Biochemist: The target is a Coq7 family protein from Neorickettsia: MKAGPLIERILRVNHAGESAAVYIYRGQLRGLKNNPEKRELIYEMMKTEQKHLQFFHSQIIQLRARPTILLGVWKGIAFGVGYLSAKAGIQVAMSCTAAIEDTIDRHYQKQIKFLTKVKPNEPQLLEKIVQFHQEEVEHKDIGLANEAKKAPFHSIITGVVSLGCRVGIFIAEKI

The starting binder is a 65-residue minibinder: SREELLFEIKEKIIEVKIKMFENGEISFNDIYFLKYLIDYFDDLVIFGEDNEEEPEEFLKLLEEL

Co-folded model of the target and the binder:
């Protein structure tokens, strides 16, 4: 059973986004030192993203879709961003997390609105995207509650990260 | 065990690769699908938790191919 172009595009973009999220957190865990409380927090957020990724992974295989051809590049960029943000300090790491989750939140909102109108023959997909959207909002709130706004250059970090994520989404929609 | 599951997964991916080459025509999407299976296996080995849950699920998905 093969996905149609609409479902394949959604799977490709969401799989790329969840893969990036997991690798950002892996980079943050590698770069963050001497902060067991924040490391545990980041680890739990990573586990949630891994569950999201697992759903899109299974859908790609079951529906014979393909991931973005730039998946390895996005994993590498995401890991580097996560690592450097954590090396710069917990405030920068949380600022980066909040910006990423805000972008994902807005992306899922657009997808939910679109899928509610189109009502594709994949009812489980909308249900899962709604669930994942709620969990991403929770992660954004965690980042904001954990010193994200205290980061030096928080507004610049938010702008750069949001732009990078939006570029990544645009590219994953195409290839 | 986890190690036995990972071995079975590796063997199954090789079977998929062999079937693709035997069929003669390999599309761009087929190459990237195979690459994805290999990359996911590598991630599972490097970053996977020490349990059988994720390997069992991956193997089940591969067996449906």
């Amino acid at each position: 059973m093969k996905a149609g172009p609409l479902i394949e595009r959604i799977l490709r973009v969401n799989h790329a986004g969840e893969s990036a999220a997991v690798y950002i957190y892996r980079g943050q865990l590698r770069g963050l030192k001497n902060n067991p409380e924040k490391r545990e927090l980041i680890y739990e957020m990573m586990k949630t993203e891994q569950k999201h990724l697992q759903f899109f992974h299974s859908q790609i295989i079951q529906l014979r879709a393909r991931p973005t051809i730039l998946l390895g590049v996005w994993k590498g960029i995401a890991f580097g961003v996560g690592y450097l943000s954590a090396k710069a300090g917990i405030q920068v790491a949380m600022s980066c997390t909040a910006a990423i989750e805000d972008t994902i939140d807005r992306h899922y909102q657009k997808q939910i609105k679109f899928l509610t109108k189109v009502k594709p023959n994949e009812p489980q997909l909308l249900e899962k995207i709604v669930q994942f959207h709620q969990e991403e909002v929770e992660h954004k709130d965690i980042g904001l509650a954990n010193e994200a706004k205290k980061a030096p250059f928080h507004s610049i970090i938010t702008g750069v990260v949001s732009l990078g994520c939006r570029v990544g989404i645009f590219i994953a929609e195409k290839i | 065990s986890r190690e036995e599951l990972l071995f079975e997964i590796k063997e199954k991916i090789i079977e998929v690769k062999i079937k693709m080459f035997e069929n003669g025509e390999i599309s761009f999407n087929d190459i990237y699908f195979l690459k994805y299976l290999i990359d996911y296996f590598d991630d599972l080995v490097i970053f996977g938790e020490d349990n059988e849950e994720e390997p069992e699920e991956f193997l089940k998905l591969l067996e449906e191919l």

Where do they meet?

Structural biologist: The binder's second and third helices lie against a helical surface of the target, including Tyr23, Arg26 and the stretch from Gln54 to Lys75, with its loop at Arg64 to Ile69. All structures and binding changes here are computed, and none is confirmed by measurement.

Biochemist: What does the substitution L61D do in the third helix?

Structural biologist: Binder Leu61 rests against the target's Ser58, Ile61 and Gln62. Computed binding goes down, and the mutant has no reliable placement. Trading nonpolar contact for a charge may be costly in this setting.

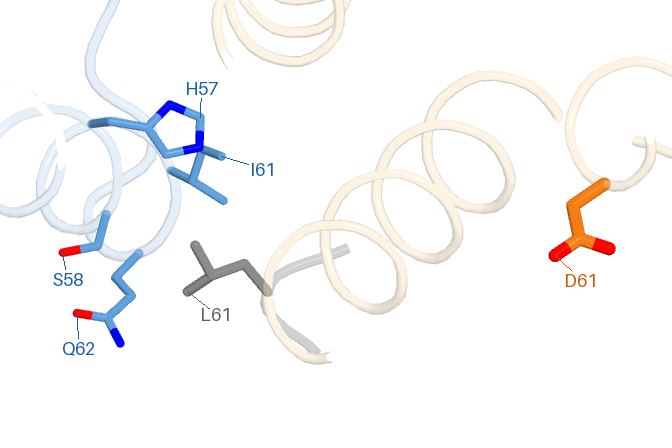
L61D overlaid on the parent's pose near target His57, Ser58, Ile61 and Gln62, with the old side chain gray, the new one orange and target residues blue. Dashes in these pictures mark polar contacts in a single prediction; the text follows the consensus of the predictions, so the two can differ.

Biochemist: And Y36L, in the second helix?

Structural biologist: Binder Tyr36 hydrogen-bonds to target His15 and His57 and also touches Ile60, Pro67 and Leu71. The predicted effect is negative, with the docking uncertain. Leucine may fit poorly here, keeping bulk while offering no hydrogen bonds.

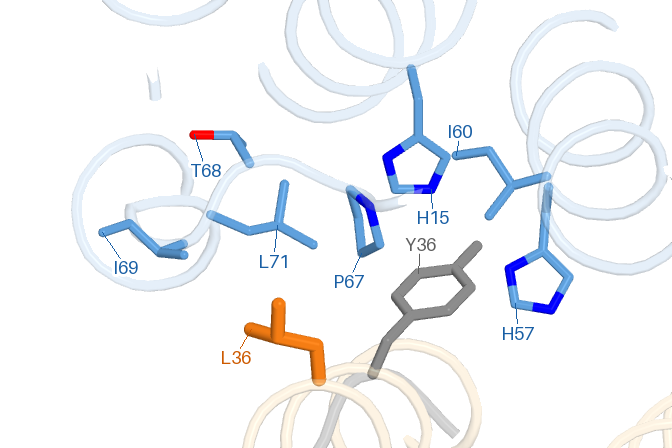
Y36L with target His15, His57, Ile60, Pro67 and Leu71.

Biochemist: What about F33Y, on the same helix?

Structural biologist: Binder Phe33 leans on target Ile61. The substitution is predicted to impair binding, and no dependable complex emerges. The added hydroxyl may be unwelcome beside a nonpolar side chain.

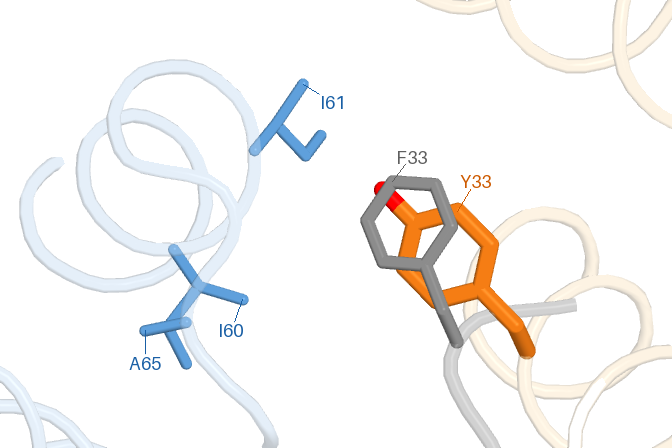
F33Y with target Ile60, Ile61 and Ala65.

Biochemist: And F33V?

Structural biologist: This removes the ring that meets target Ile61. Computed binding goes down, again without a trustworthy pose. Valine probably reaches too little of that surface, so the two mutants suggest a preference for something both large and nonpolar.

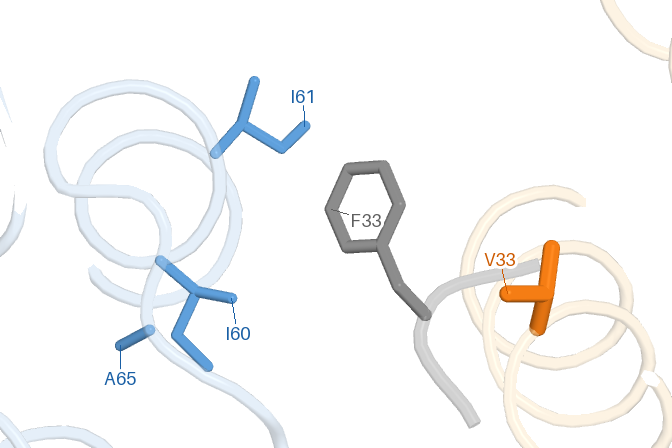
F33V with target Ile60, Ile61 and Ala65.

Biochemist: How does L65P fare at the binder's C-terminus?

Structural biologist: Binder Leu65 contacts target Ile61 and Arg64. The predicted effect is negative, and the binding mode is unresolved. Proline has less reach and restricts the backbone, either of which could matter.

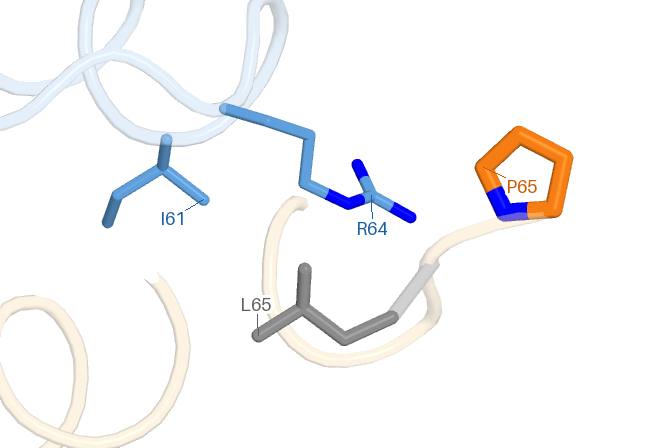
L65P overlaid on the parent's pose, with target Ile61 and Arg64.

Biochemist: What happens with Y40T, in the second helix?

Structural biologist: Binder Tyr40 hydrogen-bonds to target Gln54 and lies against His57. Threonine is predicted to impair binding, leaving the pose in doubt. It keeps a hydroxyl but is probably too short to replace either interaction.

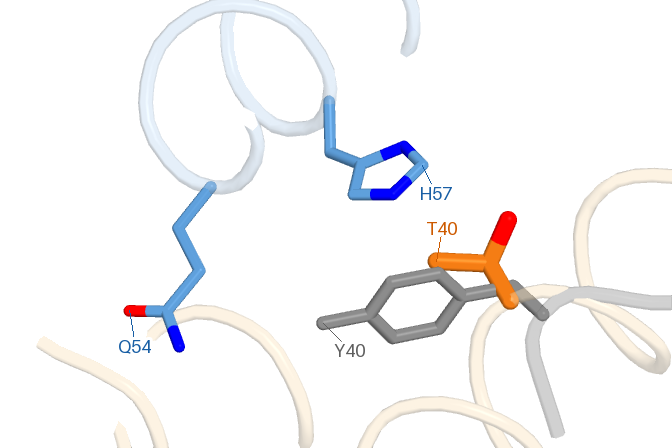
Y40T with target Gln54 and His57.

Biochemist: And E57Q, in the third helix?

Structural biologist: Binder Glu57 touches target Gln54 and hydrogen-bonds to it. Computed binding goes up sharply, and this mutant becomes the parent sequence. Gln57 keeps both interactions. Elsewhere, binder Asp30 gains a salt bridge to target Arg64, and binder Tyr36 and Tyr40 reach target Ile61. Binder Asn29 loses its bond to target Arg66, and Tyr36 releases target His15 and Leu71. Removing a charge from this acidic binder may let it settle differently, though the local contacts don't explain so large a gain.

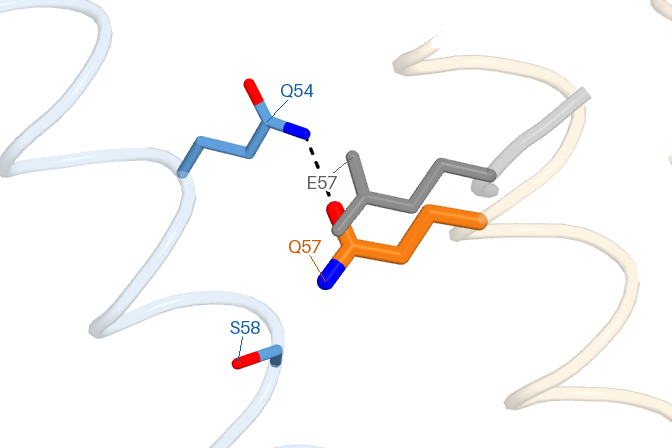
E57Q with target Gln54 and Ser58.

Biochemist: On that parent, what do E25D and L61D do together?

Structural biologist: Binder Glu25 sits in a loop with no lasting target contact, while Leu61 touches target Ser58 and Ile61. The predicted effect is negative. Asp25 stays clear, and Asp61 hydrogen-bonds to target Ser58 and Gln62. However, binder Gln57 loses target Gln54, and binder Asp30 loses target Arg64. Those losses may outweigh the new bonds, but the pair doesn't isolate either substitution.

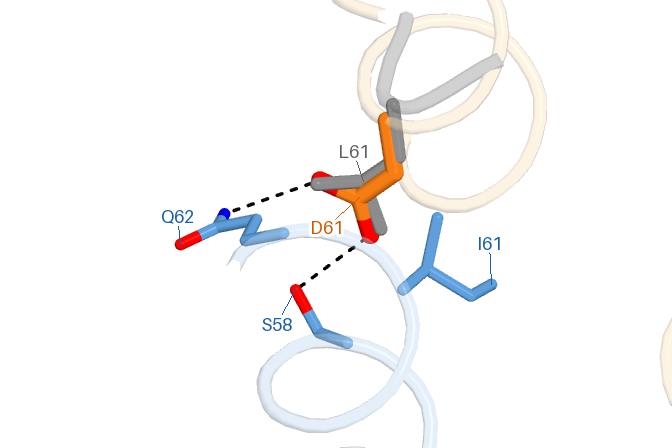
L61D with target Ser58, Ile61 and Gln62.

Biochemist: What about Y36G with F47Y, both in the second helix?

Structural biologist: Binder Tyr36 now hydrogen-bonds to target His57 and touches Ile60, Ile61 and Pro67. Binder Phe47 lies against target Tyr23 and Arg26. The pair is predicted to improve binding, and both join the parent sequence. Gly36 only grazes target Pro67, while Tyr47 keeps the old ring's partners. Binder Phe28 and Asn29 engage target Arg66, and binder Asp39 reaches target Leu71, although binder Gln57 packs less against target Gln54. Glycine may make room for the helix to settle in a way leucine could not, but either substitution could be responsible.

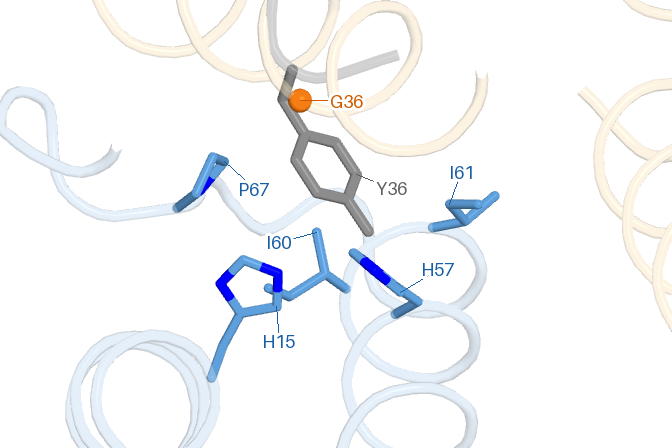
Y36G with target His15, His57, Ile60, Ile61 and Pro67.

Biochemist: And E49I with L61I?

Structural biologist: Binder Glu49, in a loop, just brushes target Lys47, and Leu61 touches target Ser58, Ile61 and Gln62. Computed binding goes down steeply. Ile49 meets target Lys47 and Gln50, while Ile61 on the binder loses target Gln62. Removing an acid near a lysine could hurt, as could a beta-branched residue in the helix, and I can't separate the two.

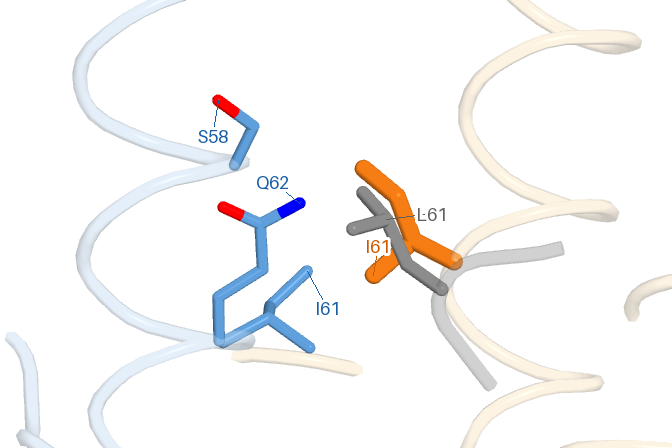
L61I with target Ser58, Ile61 and Gln62.

Biochemist: What does L61D alone do on the current parent?

Structural biologist: Binder Leu61 still rests on target Ser58, Ile61 and Gln62. This time the predicted effect is positive, and Asp61 enters the parent sequence. It keeps those neighbors and hydrogen-bonds to target Ser58 and Gln62. Binder Asp43 gains a salt bridge to target Arg26, and binder Asn29 packs against target Arg66 as Phe28 leaves it. Binder Gln57 loses its bond to target Gln54. Aspartate made the same hydrogen bonds in the mutant with E25D, so its value probably depends on the surrounding sequence, which now includes Gly36 and Tyr47.

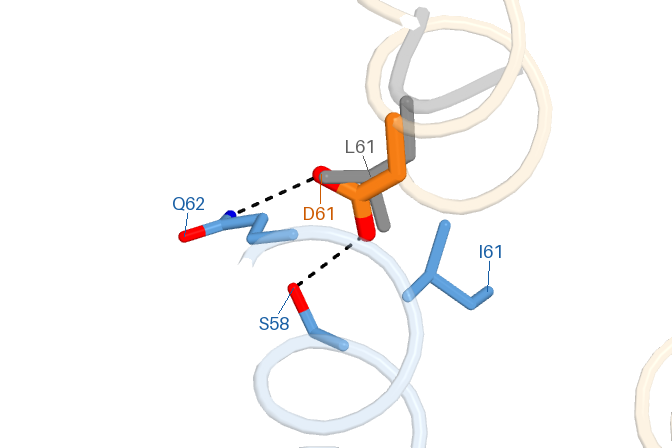
L61D with target Ser58, Ile61 and Gln62.

Biochemist: How about Y47I?

Structural biologist: Binder Tyr47 lies against target Tyr23 and Arg26. Isoleucine is predicted to impair binding severely. It loses both partners and only skims target Gln50, and the bridge from binder Asp43 to target Arg26 disappears. A flat aromatic ring, whether phenylalanine or tyrosine, seems better suited to this tyrosine and arginine.

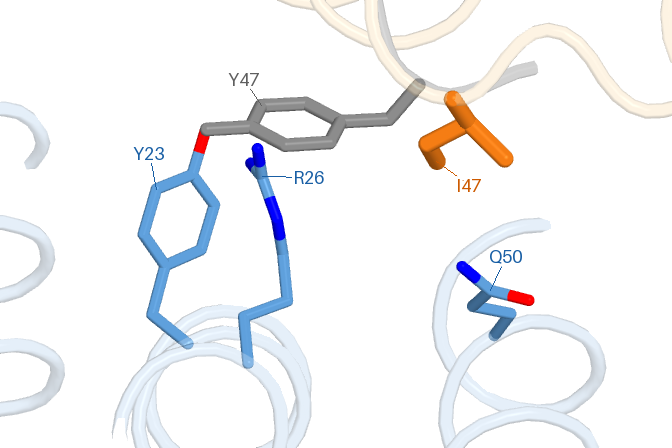
Y47I with target Tyr23, Arg26 and Gln50.

Biochemist: And E25D by itself?

Structural biologist: Binder Glu25 has no persistent partner on the target. Computed binding is essentially unchanged, so the parent sequence stays. Asp25 makes no lasting contact either. This suggests that L61D caused the earlier pair's decline, although the parent differed.

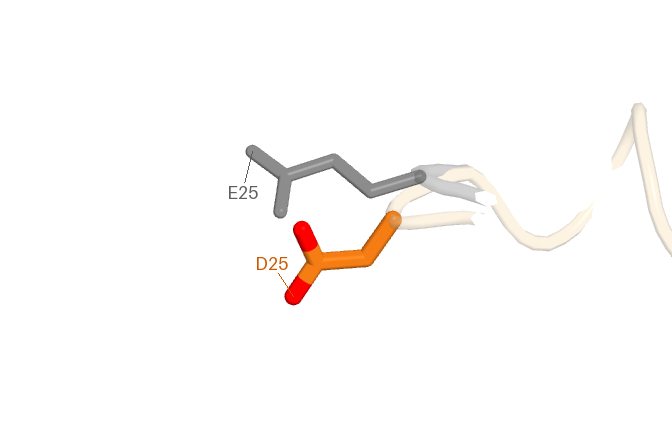
E25D, with no target residue close enough to draw.

Biochemist: What comes of F7E with P55I?

Structural biologist: Binder Phe7, in the first helix, and Pro55, in the third, have no steady hold on the target. The predicted effect is about neutral, and neither substitution is kept. The new residues also stay off the interface. Contacts shift elsewhere, with binder Tyr40 trading target Ile61 for Leu53, for example, but to no apparent net benefit.

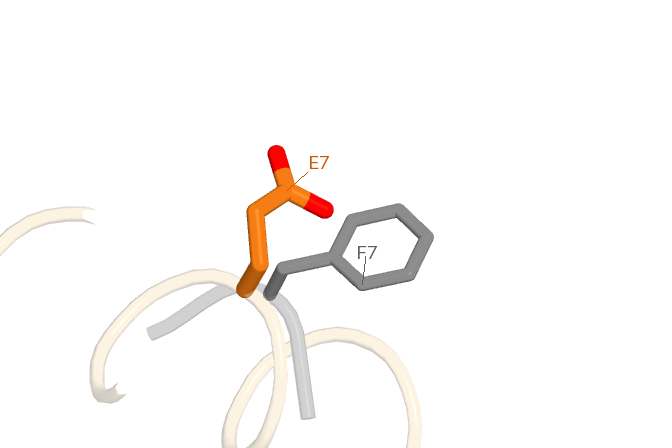
F7E, with no target residue close enough to draw.

Biochemist: And Y32R, in the second helix?

Structural biologist: Binder Tyr32 covers target Arg66 and Ile69. Computed binding goes down a long way, and the mutant cannot be placed reliably. Arginine probably sacrifices the ring's packing while bringing a positive charge next to target Arg66.

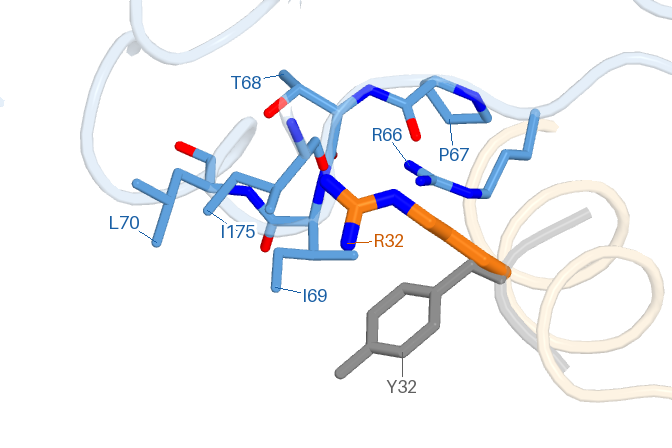
Y32R overlaid on the parent's pose, with target Arg66, Pro67, Thr68, Ile69, Leu70 and Ile175.

Biochemist: What about I14F with D39S?

Structural biologist: Binder Ile14, in the first helix, has no regular target contact. Binder Asp39, in the second, touches target Leu71 and forms a salt bridge with Lys75. The pair is predicted to impair binding. Phe14 stays off the target, and Ser39 makes only a hydrogen bond to target Lys75. Binder Phe28 regains target Arg66, but binder Asp43 loses its bridge to target Arg26. Weaker charge pairing is a plausible cause, though Phe14 could also disturb the binder's fold.

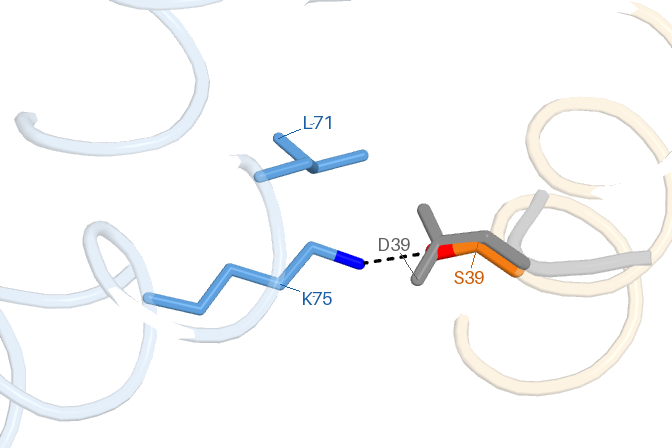
D39S with target Leu71 and Lys75.

Biochemist: And D43N, a turn along that helix?

Structural biologist: Binder Asp43 touches and hydrogen-bonds to target Tyr23, and forms salt bridges with Arg26 and Lys75. The predicted effect is strongly negative, with no convincing pose. Asparagine is nearly the same size, so the missing charge is the likely reason.

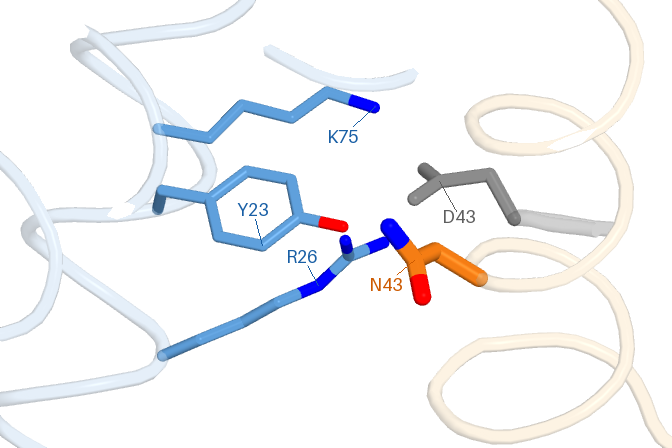
D43N overlaid on the parent's pose, with target Tyr23, Arg26 and Lys75.

Biochemist: Which design comes out best overall?

Structural biologist: The one carrying Y36G, F47Y, E57Q and L61D. Its interface is confidently modelled, and its predicted binding is far better than at the start. Its sequence is: SREELLFEIKEKIIEVKIKMFENGEISFNDIYFLKGLIDYFDDLVIYGEDNEEEPEQFLKDLEEL

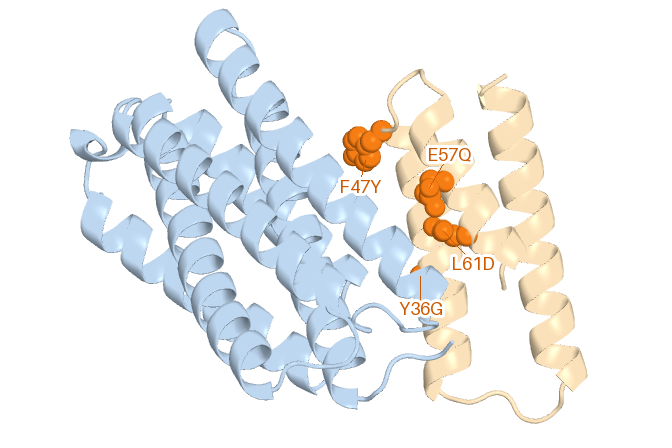
The final complex, with the target pale blue, the binder pale orange and side chains that differ from the start as orange spheres.

Biochemist: So what does this target want from a binder?

Structural biologist: The predictions favor an acid at binder position 43, facing target Arg26 and Lys75, and probably another at 39. They favor aromatic rings at 47, against target Tyr23 and Arg26, and at 32, against target Arg66 and Ile69. Around target Ile61, they favor keeping binder Phe33, Tyr40 and Leu65.

At binder position 57, neutral glutamine is preferred to glutamate. Glycine at 36 is favored together with Tyr47, and aspartate at 61, facing target Ser58 and Gln62, only once that pair is present. Binder positions 7, 25 and 55 appear tolerant of the substitutions tried.

The predictions argue against neutralizing binder Asp43, placing a positive charge at 32, or shrinking the rings at 33, 40 and 47. They also disfavor a hydroxyl at 33, leucine at 36 and proline at 65, at least in the starting sequence.